User: The target is a DUF6894 domain-containing protein from unclassified Rhizobium, and the binder is a nanobody. Both are numbered sequentially.
Target: MPRYFFDLHRVDSELFDDEGTEFGKPDDAVIEAEVAILEFFVESFKMSKEFDLVGIRICDAAGVLVREVSSRDILANLISPEVISI
Starting nanobody: QVQLQESGGGLVQAGGSLRLSCAASGSTLPINVMGWYRQAPGKEREFVAAINDKRTPDYADSVKGRFTISRDNAKNTVYLQMNSLKPEDTAVYYCAVRYYSRDGKVYWGQGTQVTVSS

Structure prediction before any mutation:
């Protein structure tokens, strides 16, 4: 079963996933990344911290991009574009 | 400025072995991960193997037990030992390297042909 790596793309940094997680299909990895973005947003809000996660890059073990999930796209359905100033 | 020099491809009989090498140069950044992809005629490019900077390998299911990836961090070189080769391993093999960089860019080699005859 393929292993996918969830690299966190922040405003001023990149955190590479060294462990990875196995999924049967890329779409399942995308769902996991979407959930993670929502969890980051909720945590930032609860902690009164600036939300700085631009997105999650889903890569294979060699770091090759398979899919990219944008925080802006995920949050657009929940929050007015005018409130999301980034 | 980043350059990848691949070598070791060729023609081999089924059941045989080859060893691929790829040396990376042209960056002062440390290398995050090195790996190999392959593409057979008429097929999509596929992941073969990768090894991170702690020498933790990962393999496609189709090559597990037959292929071994290793790296020499002092030489910025990755190796792929390919044993028990099958005709379905016939492909162009590409080296891939990702440095510790903010953009996560992957650099690709030009490819080396591996042909496994029956």
């Amino acid at each position: 079963m393929p292993r996918y790596f969830f690299d966190l793309h922040r405003v001023d940094s990149e955190l590479f996933d060294d462990e990875g997680t196995e999924f049967g299909k890329p779409d399942d990895a995308v769902i996991e990344a979407e959930v993670a973005i929502l969890e980051f947003f909720v945590e930032s809000f609860k902690m009164s911290k600036e939300f700085d996660l631009v997105g999650i890059r889903i890569c294979d073990a060699a770091g090759v991009l398979v899919r990219e999930v944008s925080s802006r796209d995920i949050l657009a359905n929940l929050i007015s574009p005018e409130v999301i100033s980034i | 400025q980043v350059q990848l020099q691949e070598s070791g491809g060729g023609l081999v009989q089924a059941g045989g072995s080859l060893r691929l090498s790829c040396a990376a140069s042209g960056s002062t950044l440390p290398i995050n991960v090195m790996g190999w992809y392959r593409q057979a005629p008429g097929k999509e490019r596929e992941f073969v193997a990768a090894i991170n900077d702690k020498r933790t390998p990962d393999y496609a299911d189709s090559v597990k037990g037959r292929f071994t990836i290793s790296r020499d961090n002092a030489k910025n070189t990755v190796y792929l030992q390919m044993n028990s080769l099958k005709p379905e391993d016939t492909a162009v093999y590409y080296c891939a390297v990702r440095y510790y960089s903010r953009d996560g860019k992957v650099y690709w080699g030009q490819g080396t042909q591996v042909t496994v005859s029956s």
All structures and binding effects here are computed, not measured, and could be mistaken. The first design takes R to K at position 98, in CDR3. In the parent, R98 forms a salt bridge with target D7 and packs against target F16 and G63. Does K do as well?

Reply: Predicted affinity is lower, so the parent stays. The model finds no reliable placement for K98, leaving no new contacts to read. Charge is kept, so a likely cost is arginine's larger flat group, which covers more of F16 and G63.

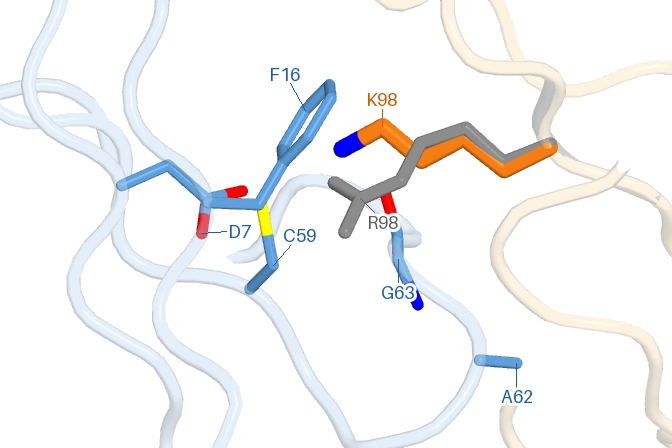
R to K at position 98, with the old side chain in gray, the new one in orange and target residues D7, F16, C59, A62 and G63 in blue. Dashes in these pictures mark polar contacts in a single prediction; a bond that most other predictions lack is treated as absent in the text.

User: Same parent, S to D at position 101 in CDR3. S101 only grazes target E14 and F16. What does a negative charge do there?

Reply: Very little: predicted affinity is essentially unchanged, and the parent is kept. D101 still only grazes F16. A side chain with so little contact probably has little to lose or gain from a modest swap.

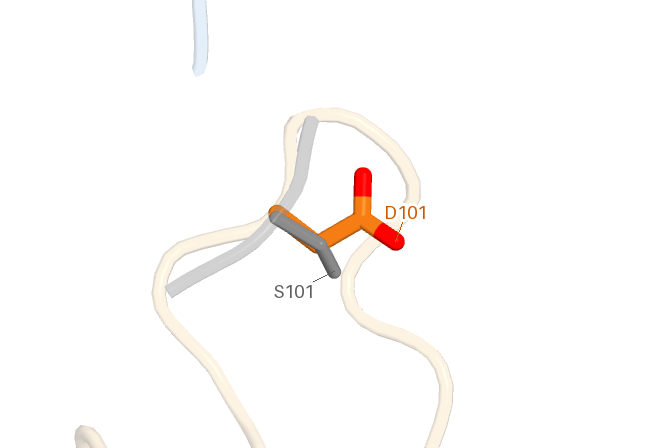
S to D at position 101, where no target residue is close enough to be drawn.

User: Next, A to L at position 50 in CDR2. The small A50 sits against target A61 and A62. Would a larger greasy side chain cover them better?

Reply: The prediction says no. Predicted affinity is lower and the parent remains, with no dependable pose for L50. Leucine is still nonpolar, so size is the likelier problem: the space beside A61 and A62 may be too small for it.

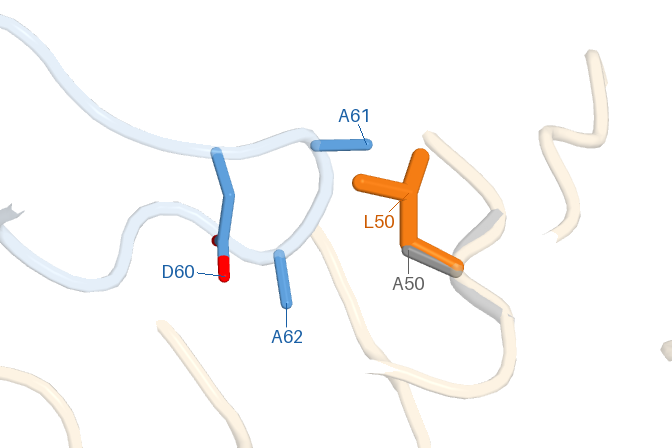
A to L at position 50, drawn with target residues D60, A61 and A62.

User: V to L at position 106, in CDR3, is a gentler change in size. V106 packs on target G63 and V64. Is there room for one more carbon?

Reply: Apparently not, since predicted affinity is again lower and the parent is unchanged. The model gives no trustworthy contacts for L106. Valine and leucine are both nonpolar, which again points to size or shape as the probable cause.

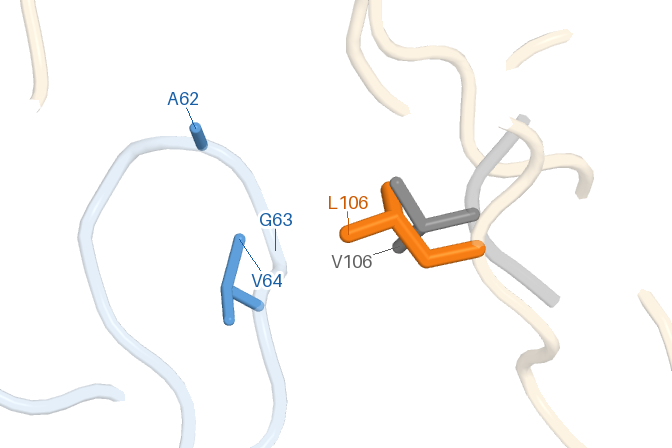
V to L at position 106, drawn with target residues A62, G63 and V64.

User: Now Y to W at position 99 in CDR3. Y99 makes only marginal contact with target F16. Could a bigger aromatic ring reach it?

Reply: This substitution also has lower predicted affinity, so the parent holds. W99 has no clear placement against the target. With Y99 touching so little to begin with, the contacts don't explain the drop.

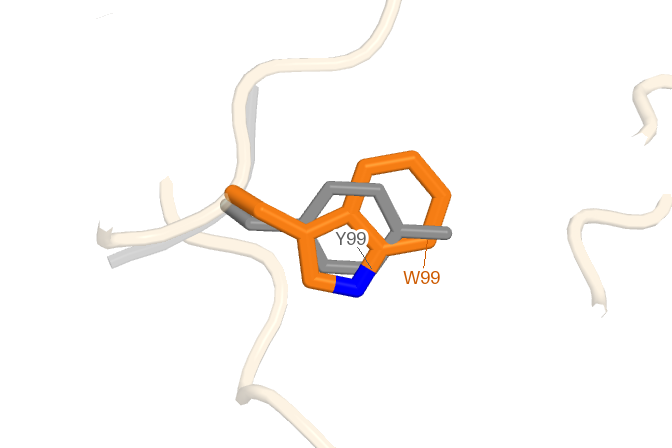
Y to W at position 99, where no target residue is close enough to be drawn.

User: On the same parent, R to Y at position 102 in CDR3. R102 lies near target H9, D12, E14 and R57 but hardly touches them. What does tyrosine find?

Reply: Predicted affinity comes out about level with the parent, which is retained. Yet the contacts grow: Y102 packs on H9, V11, D12 and S13, and its side chain hydrogen-bonds to the backbone of V11. Why these add nothing isn't visible in the model; extra contacts don't guarantee a predicted gain.

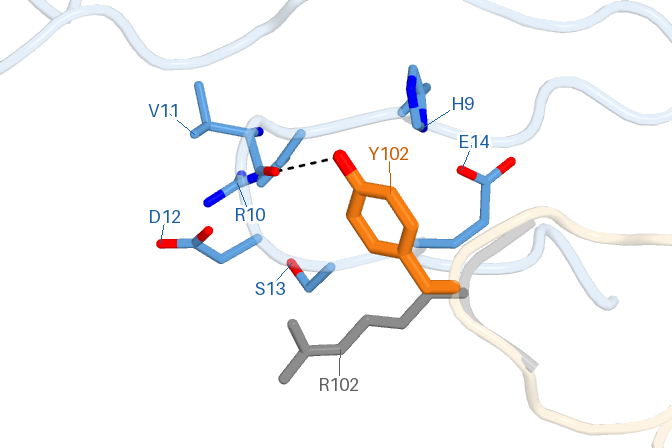
R to Y at position 102, drawn with target residues H9, R10, V11, D12, S13 and E14.

User: Back to position 99, this time Y to V. The parent's Y99 still only brushes F16. Does a smaller side chain fare differently from tryptophan?

Reply: No, predicted affinity is lower here too, and the parent stays. V99 has no reliable pose. Since both a larger and a smaller residue lose ground, Y99 may matter more for supporting its own loop than for touching the target, though that is an inference.

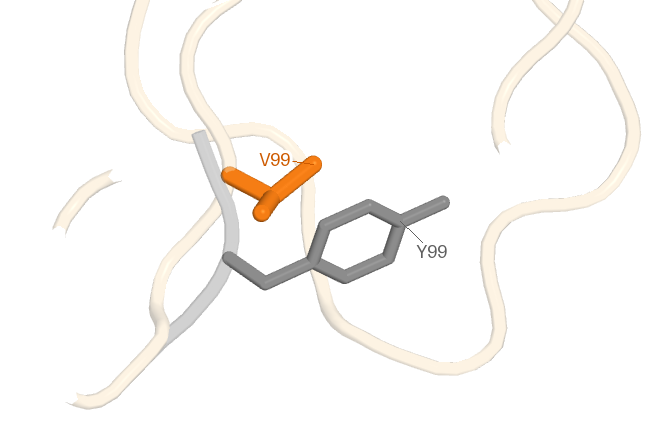
Y to V at position 99, where no target residue is close enough to be drawn.

User: D to T at position 103, also in CDR3. D103 makes slight contact with target R57. Does removing its charge matter?

Reply: It seems to: predicted affinity falls, and the parent is kept. No dependable contacts can be read for T103. Losing a negative charge near the positive R57 is a plausible reason, but the original contact is slight, so this explanation is tentative.

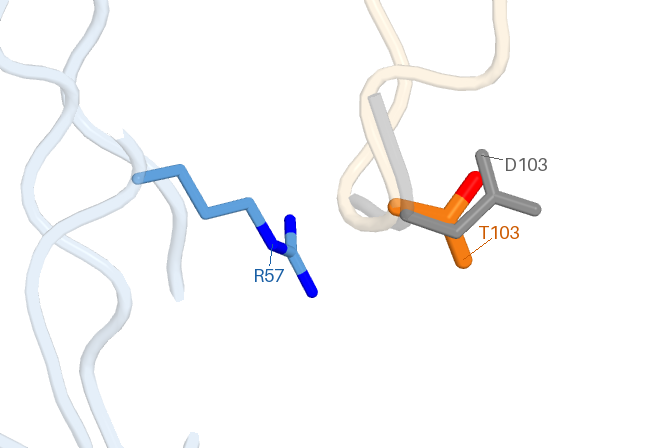
D to T at position 103, drawn with target residue R57.

User: The next design makes two substitutions at once: N to R at position 52 in CDR2, and R to K at position 98 again. N52 barely touches target D18, while R98 has its salt bridge with D7 and its packing on F16 and G63. What happens to the pair?

Reply: Predicted affinity is higher, and this double substitution becomes the parent. R52 packs on target F5, and its side chain hydrogen-bonds to the backbone of D60 and A61. K98 keeps the salt bridge with D7 and the packing on G63, but not the packing on F16. Nearby, binder R55 now packs on target R3 and F5, with two positive charges close together at R3. Contacts from D61 to the M1 backbone and from V106 to G63 are lost. K98 alone scored lower, so R52's new contacts may drive the gain, but R52 was not tried alone.

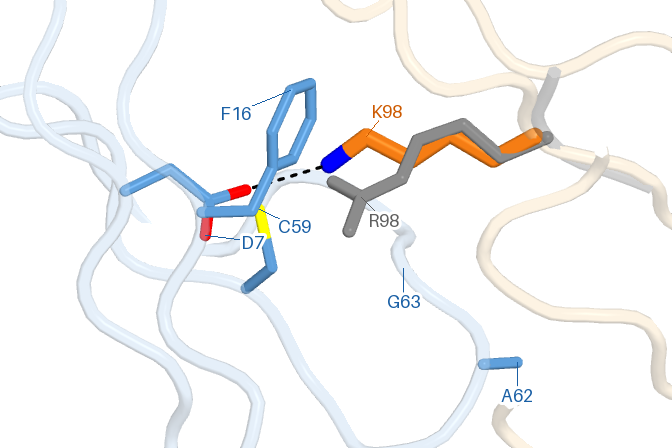
R to K at position 98 in the double substitution, drawn with target residues D7, F16, C59, A62 and G63.

User: From this new parent, R to G at position 55 in CDR2. R55 packs on R3 and F5 and hydrogen-bonds through its side chain to the backbone of E19, but its charge sits near that of R3. Is it worth keeping?

Reply: The prediction favors removing it: predicted affinity is higher, and G55 carries forward into the parent. Glycine only grazes D18, so several contacts disappear. Relief from the repulsion between R55 and R3 is a reasonable inference for why the trade pays.

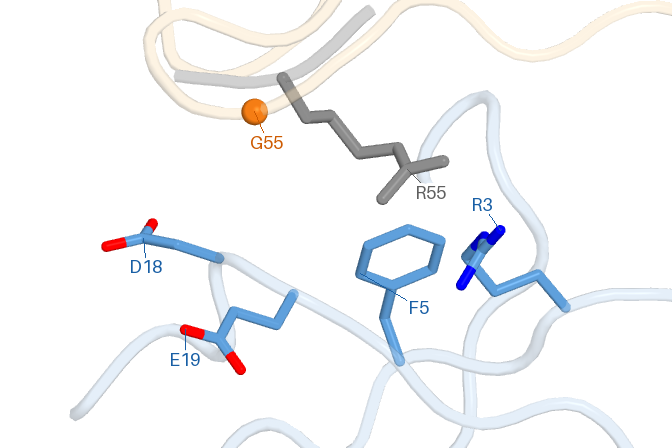
R to G at position 55, drawn with target residues R3, F5, D18 and E19.

User: With G55 in place, try R to K at position 52. R52 packs on F5 and its side chain hydrogen-bonds to the backbone of D60 and A61. Is a positive charge enough here?

Reply: It isn't, by this prediction. Predicted affinity is far lower, so R52 stays in the parent. K52 has no settled position. Lysine keeps the charge but has a smaller polar end, and probably can't replace arginine's combination of packing and hydrogen bonds.

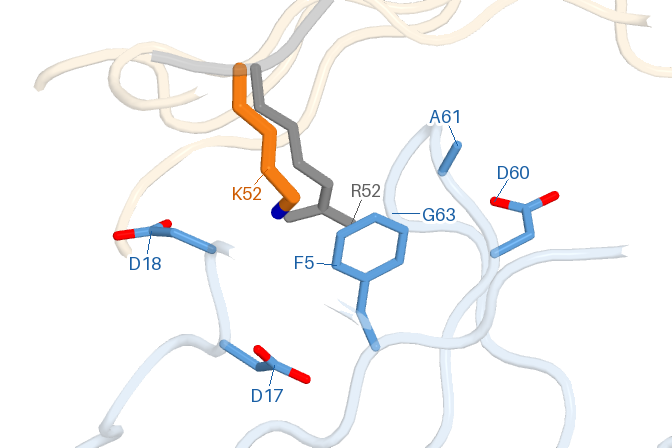
R to K at position 52, drawn with target residues F5, D17, D18, D60, A61 and G63.

User: On the same parent, N to L at position 32, in CDR1. The polar N32 only skims target F16. Would a nonpolar side chain suit it?

Reply: Yes, predicted affinity rises, and L32 joins the parent. L32 packs on F16, a natural match of nonpolar surfaces. The salt bridge between K98 and D7 is lost in this model, but the net prediction still improves, probably because of the better contact with F16.

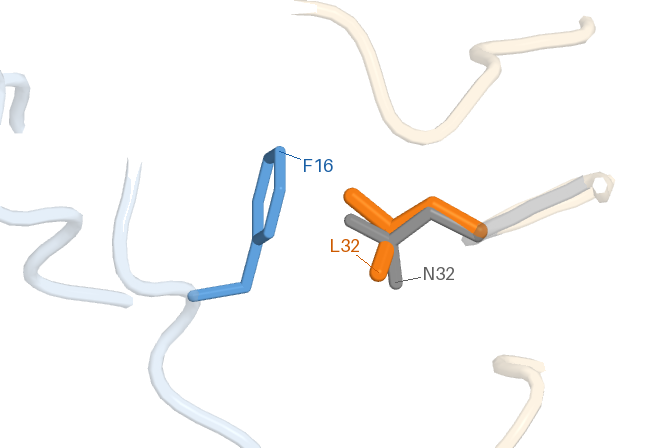
N to L at position 32, drawn with target residue F16.

User: F16 is also covered by Y100 in CDR3. From the L32 parent, what about Y to I at position 100, another nonpolar choice?

Reply: Predicted affinity drops sharply, so Y100 is kept. I100 still packs on F16, but K54 of the binder loses its packing on target D18. Isoleucine lacks tyrosine's aromatic ring, which may be the better partner for F16; the contacts alone only partly account for so large a loss.

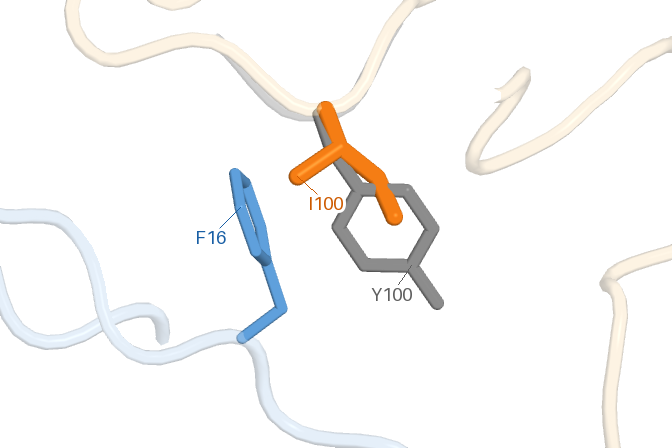
Y to I at position 100, drawn with target residue F16.

User: Return to position 50 in this parent, now with A to F. A50 still packs on A61 and A62. Can an aromatic ring fit?

Reply: Predicted affinity is far lower, and A50 remains. F50 finds no credible pose. Together with the earlier leucine result, this suggests that bulk is poorly tolerated beside A61 and A62.

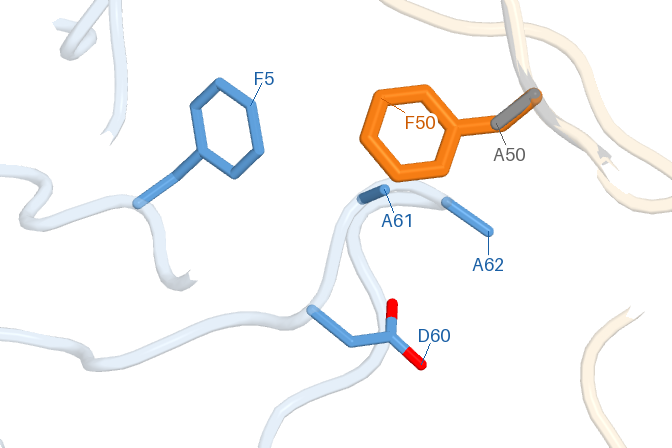
A to F at position 50, drawn with target residues F5, D60, A61 and A62.

User: What if position 32 goes from L to D? In the parent, L32 packs on F16.

Reply: That costs a great deal: predicted affinity is far lower, and L32 stays. D32 loses the packing on F16 and puts its negative charge near that of D7. K98 regains its salt bridge with D7 but loses its side-chain hydrogen bond to the G63 backbone, while R52 and R102 lose hydrogen bonds to the A61 backbone and to H9. Swapping a nonpolar contact for like charges is the likeliest reason.

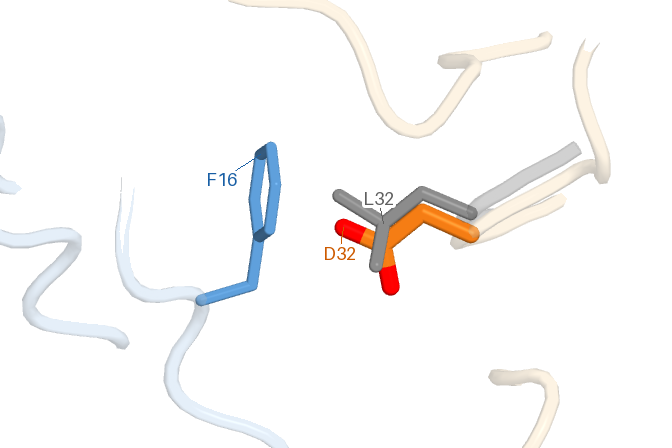
L to D at position 32, drawn with target residue F16.

User: At position 52, lysine has been tried. How about R to E? In this parent, R52 packs on F5 and its side chain hydrogen-bonds to the backbone of A61.

Reply: Glutamate fares badly as well, with predicted affinity far below the parent's, so R52 is retained. E52 has no clear placement. Reversing the charge near D18 is probably unfavorable, though the lysine result shows that a positive charge by itself is not sufficient either.

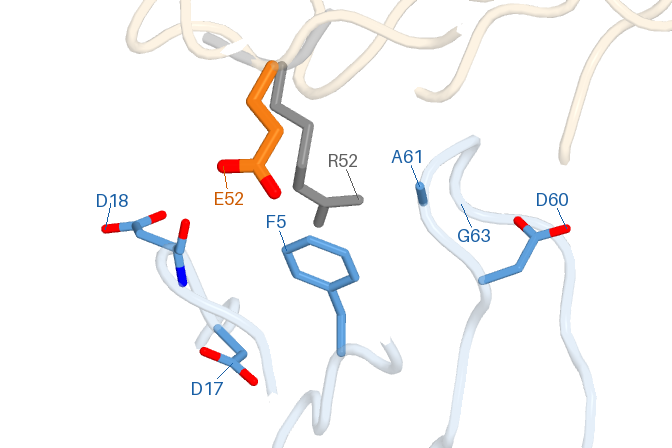
R to E at position 52, drawn with target residues F5, D17, D18, D60, A61 and G63.

User: R102 is far busier in this parent than at the start. Its side chain hydrogen-bonds to H9 and to the backbone of R10 and V11, it packs on H9, V11, D12 and S13, and its own backbone hydrogen-bonds to R57. What does R to P do at position 102?

Reply: Predicted affinity is far lower, and the parent keeps R102. P102 has no dependable contacts. Proline has no polar side chain to replace those hydrogen bonds, and its ring restricts the backbone, so either effect could contribute.

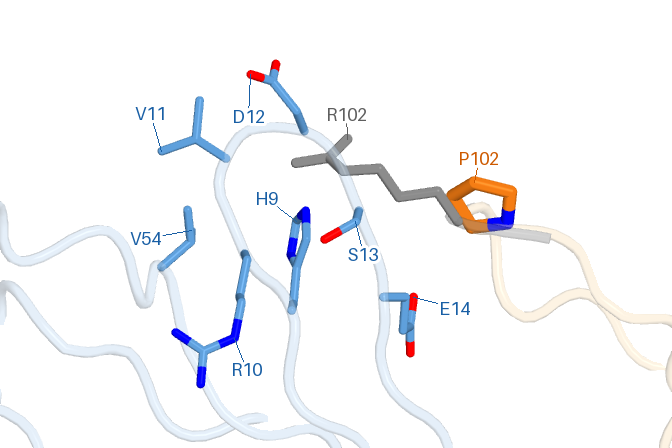
R to P at position 102, drawn with target residues H9, R10, V11, D12, S13, E14 and V54.

User: Consider a pair on the same parent: S to F at position 101 and R to S at position 102. S101 barely meets E14 and F16, while R102 holds the broad set of contacts just described. Could F101 compensate?

Reply: Not in this prediction: affinity is again modelled as far lower, and the parent stands. F101 does pack on F16, but S102 keeps no steady contact with the target. Losing R102's contacts is a likely contributor, though the pair doesn't separate the two effects.

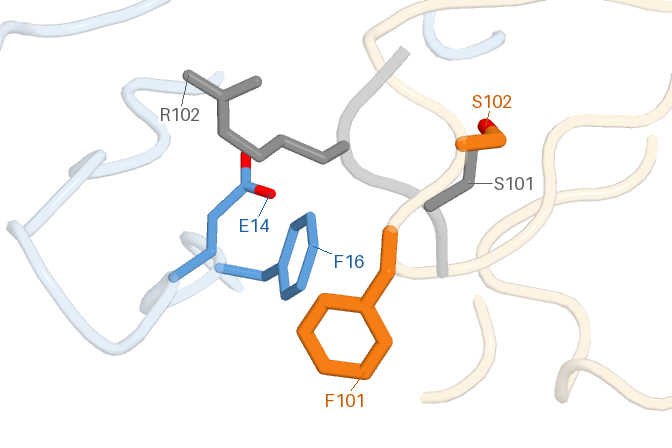
S to F at position 101 with R to S at position 102, drawn with target residues E14 and F16.

User: R to Y at position 102 was neutral in the starting design. Does it behave the same in this parent, where R102 has its full set of contacts?

Reply: No. This time predicted affinity is far lower, and R102 is kept. Y102 packs only on S13 and retains the backbone hydrogen bond to R57. Tyrosine probably can't replace arginine's charged, hydrogen-bonding side chain here, whereas in the start R102 had little to lose.

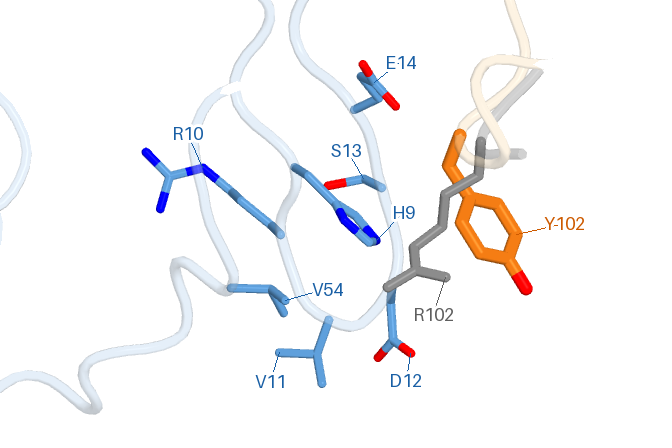
R to Y at position 102, drawn with target residues H9, R10, V11, D12, S13, E14 and V54.

User: Which design is best overall, then?

Reply: It is the current parent, which carries N to L at position 32, N to R at 52, R to G at 55 and R to K at 98. Its predicted affinity is far higher than the start's, and its modelled interface is held with moderate confidence.
Final nanobody: QVQLQESGGGLVQAGGSLRLSCAASGSTLPILVMGWYRQAPGKEREFVAAIRDKGTPDYADSVKGRFTISRDNAKNTVYLQMNSLKPEDTAVYYCAVKYYSRDGKVYWGQGTQVTVSS

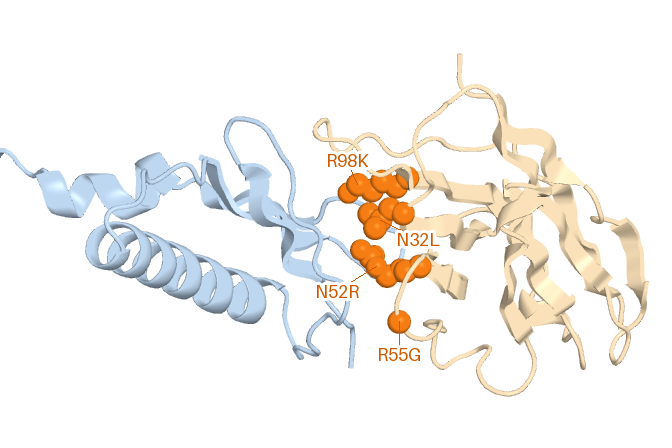
The whole final complex, with the target in pale blue, the binder in pale orange and the side chains that differ from the start as orange spheres.

User: What does this target want from a binder?

Reply: The predictions favor nonpolar and aromatic cover over F16: leucine at position 32 and tyrosine at 100, with no negative charge at 32. Around A61 to V64 they favor compact side chains, alanine at 50 and valine at 106, because larger ones lower predicted affinity. V33, Y37, F47 and W108 also pack in this region, but were never varied.

Arginine suits position 52, where it meets F5 and the A61 backbone; neither lysine nor glutamate replaces it. Arginine also suits 102 in the final design, reaching H9 through S13, although tyrosine was neutral there in the start. Near the target's R3, avoid adding positive charge: glycine beats arginine at 55, and D58 forms a salt bridge with R3 in the final model.

Some lessons are less certain. Lysine at 98 lowers predicted affinity alone but belongs to the better pair with R52, so its own value there is unresolved. Y99 and D103 are best left alone, even though their contacts are slight. Position 101 tolerates aspartate, at least in the start. The broader lesson is to retest a substitution when its surroundings change, and not to judge a design by its number of contacts.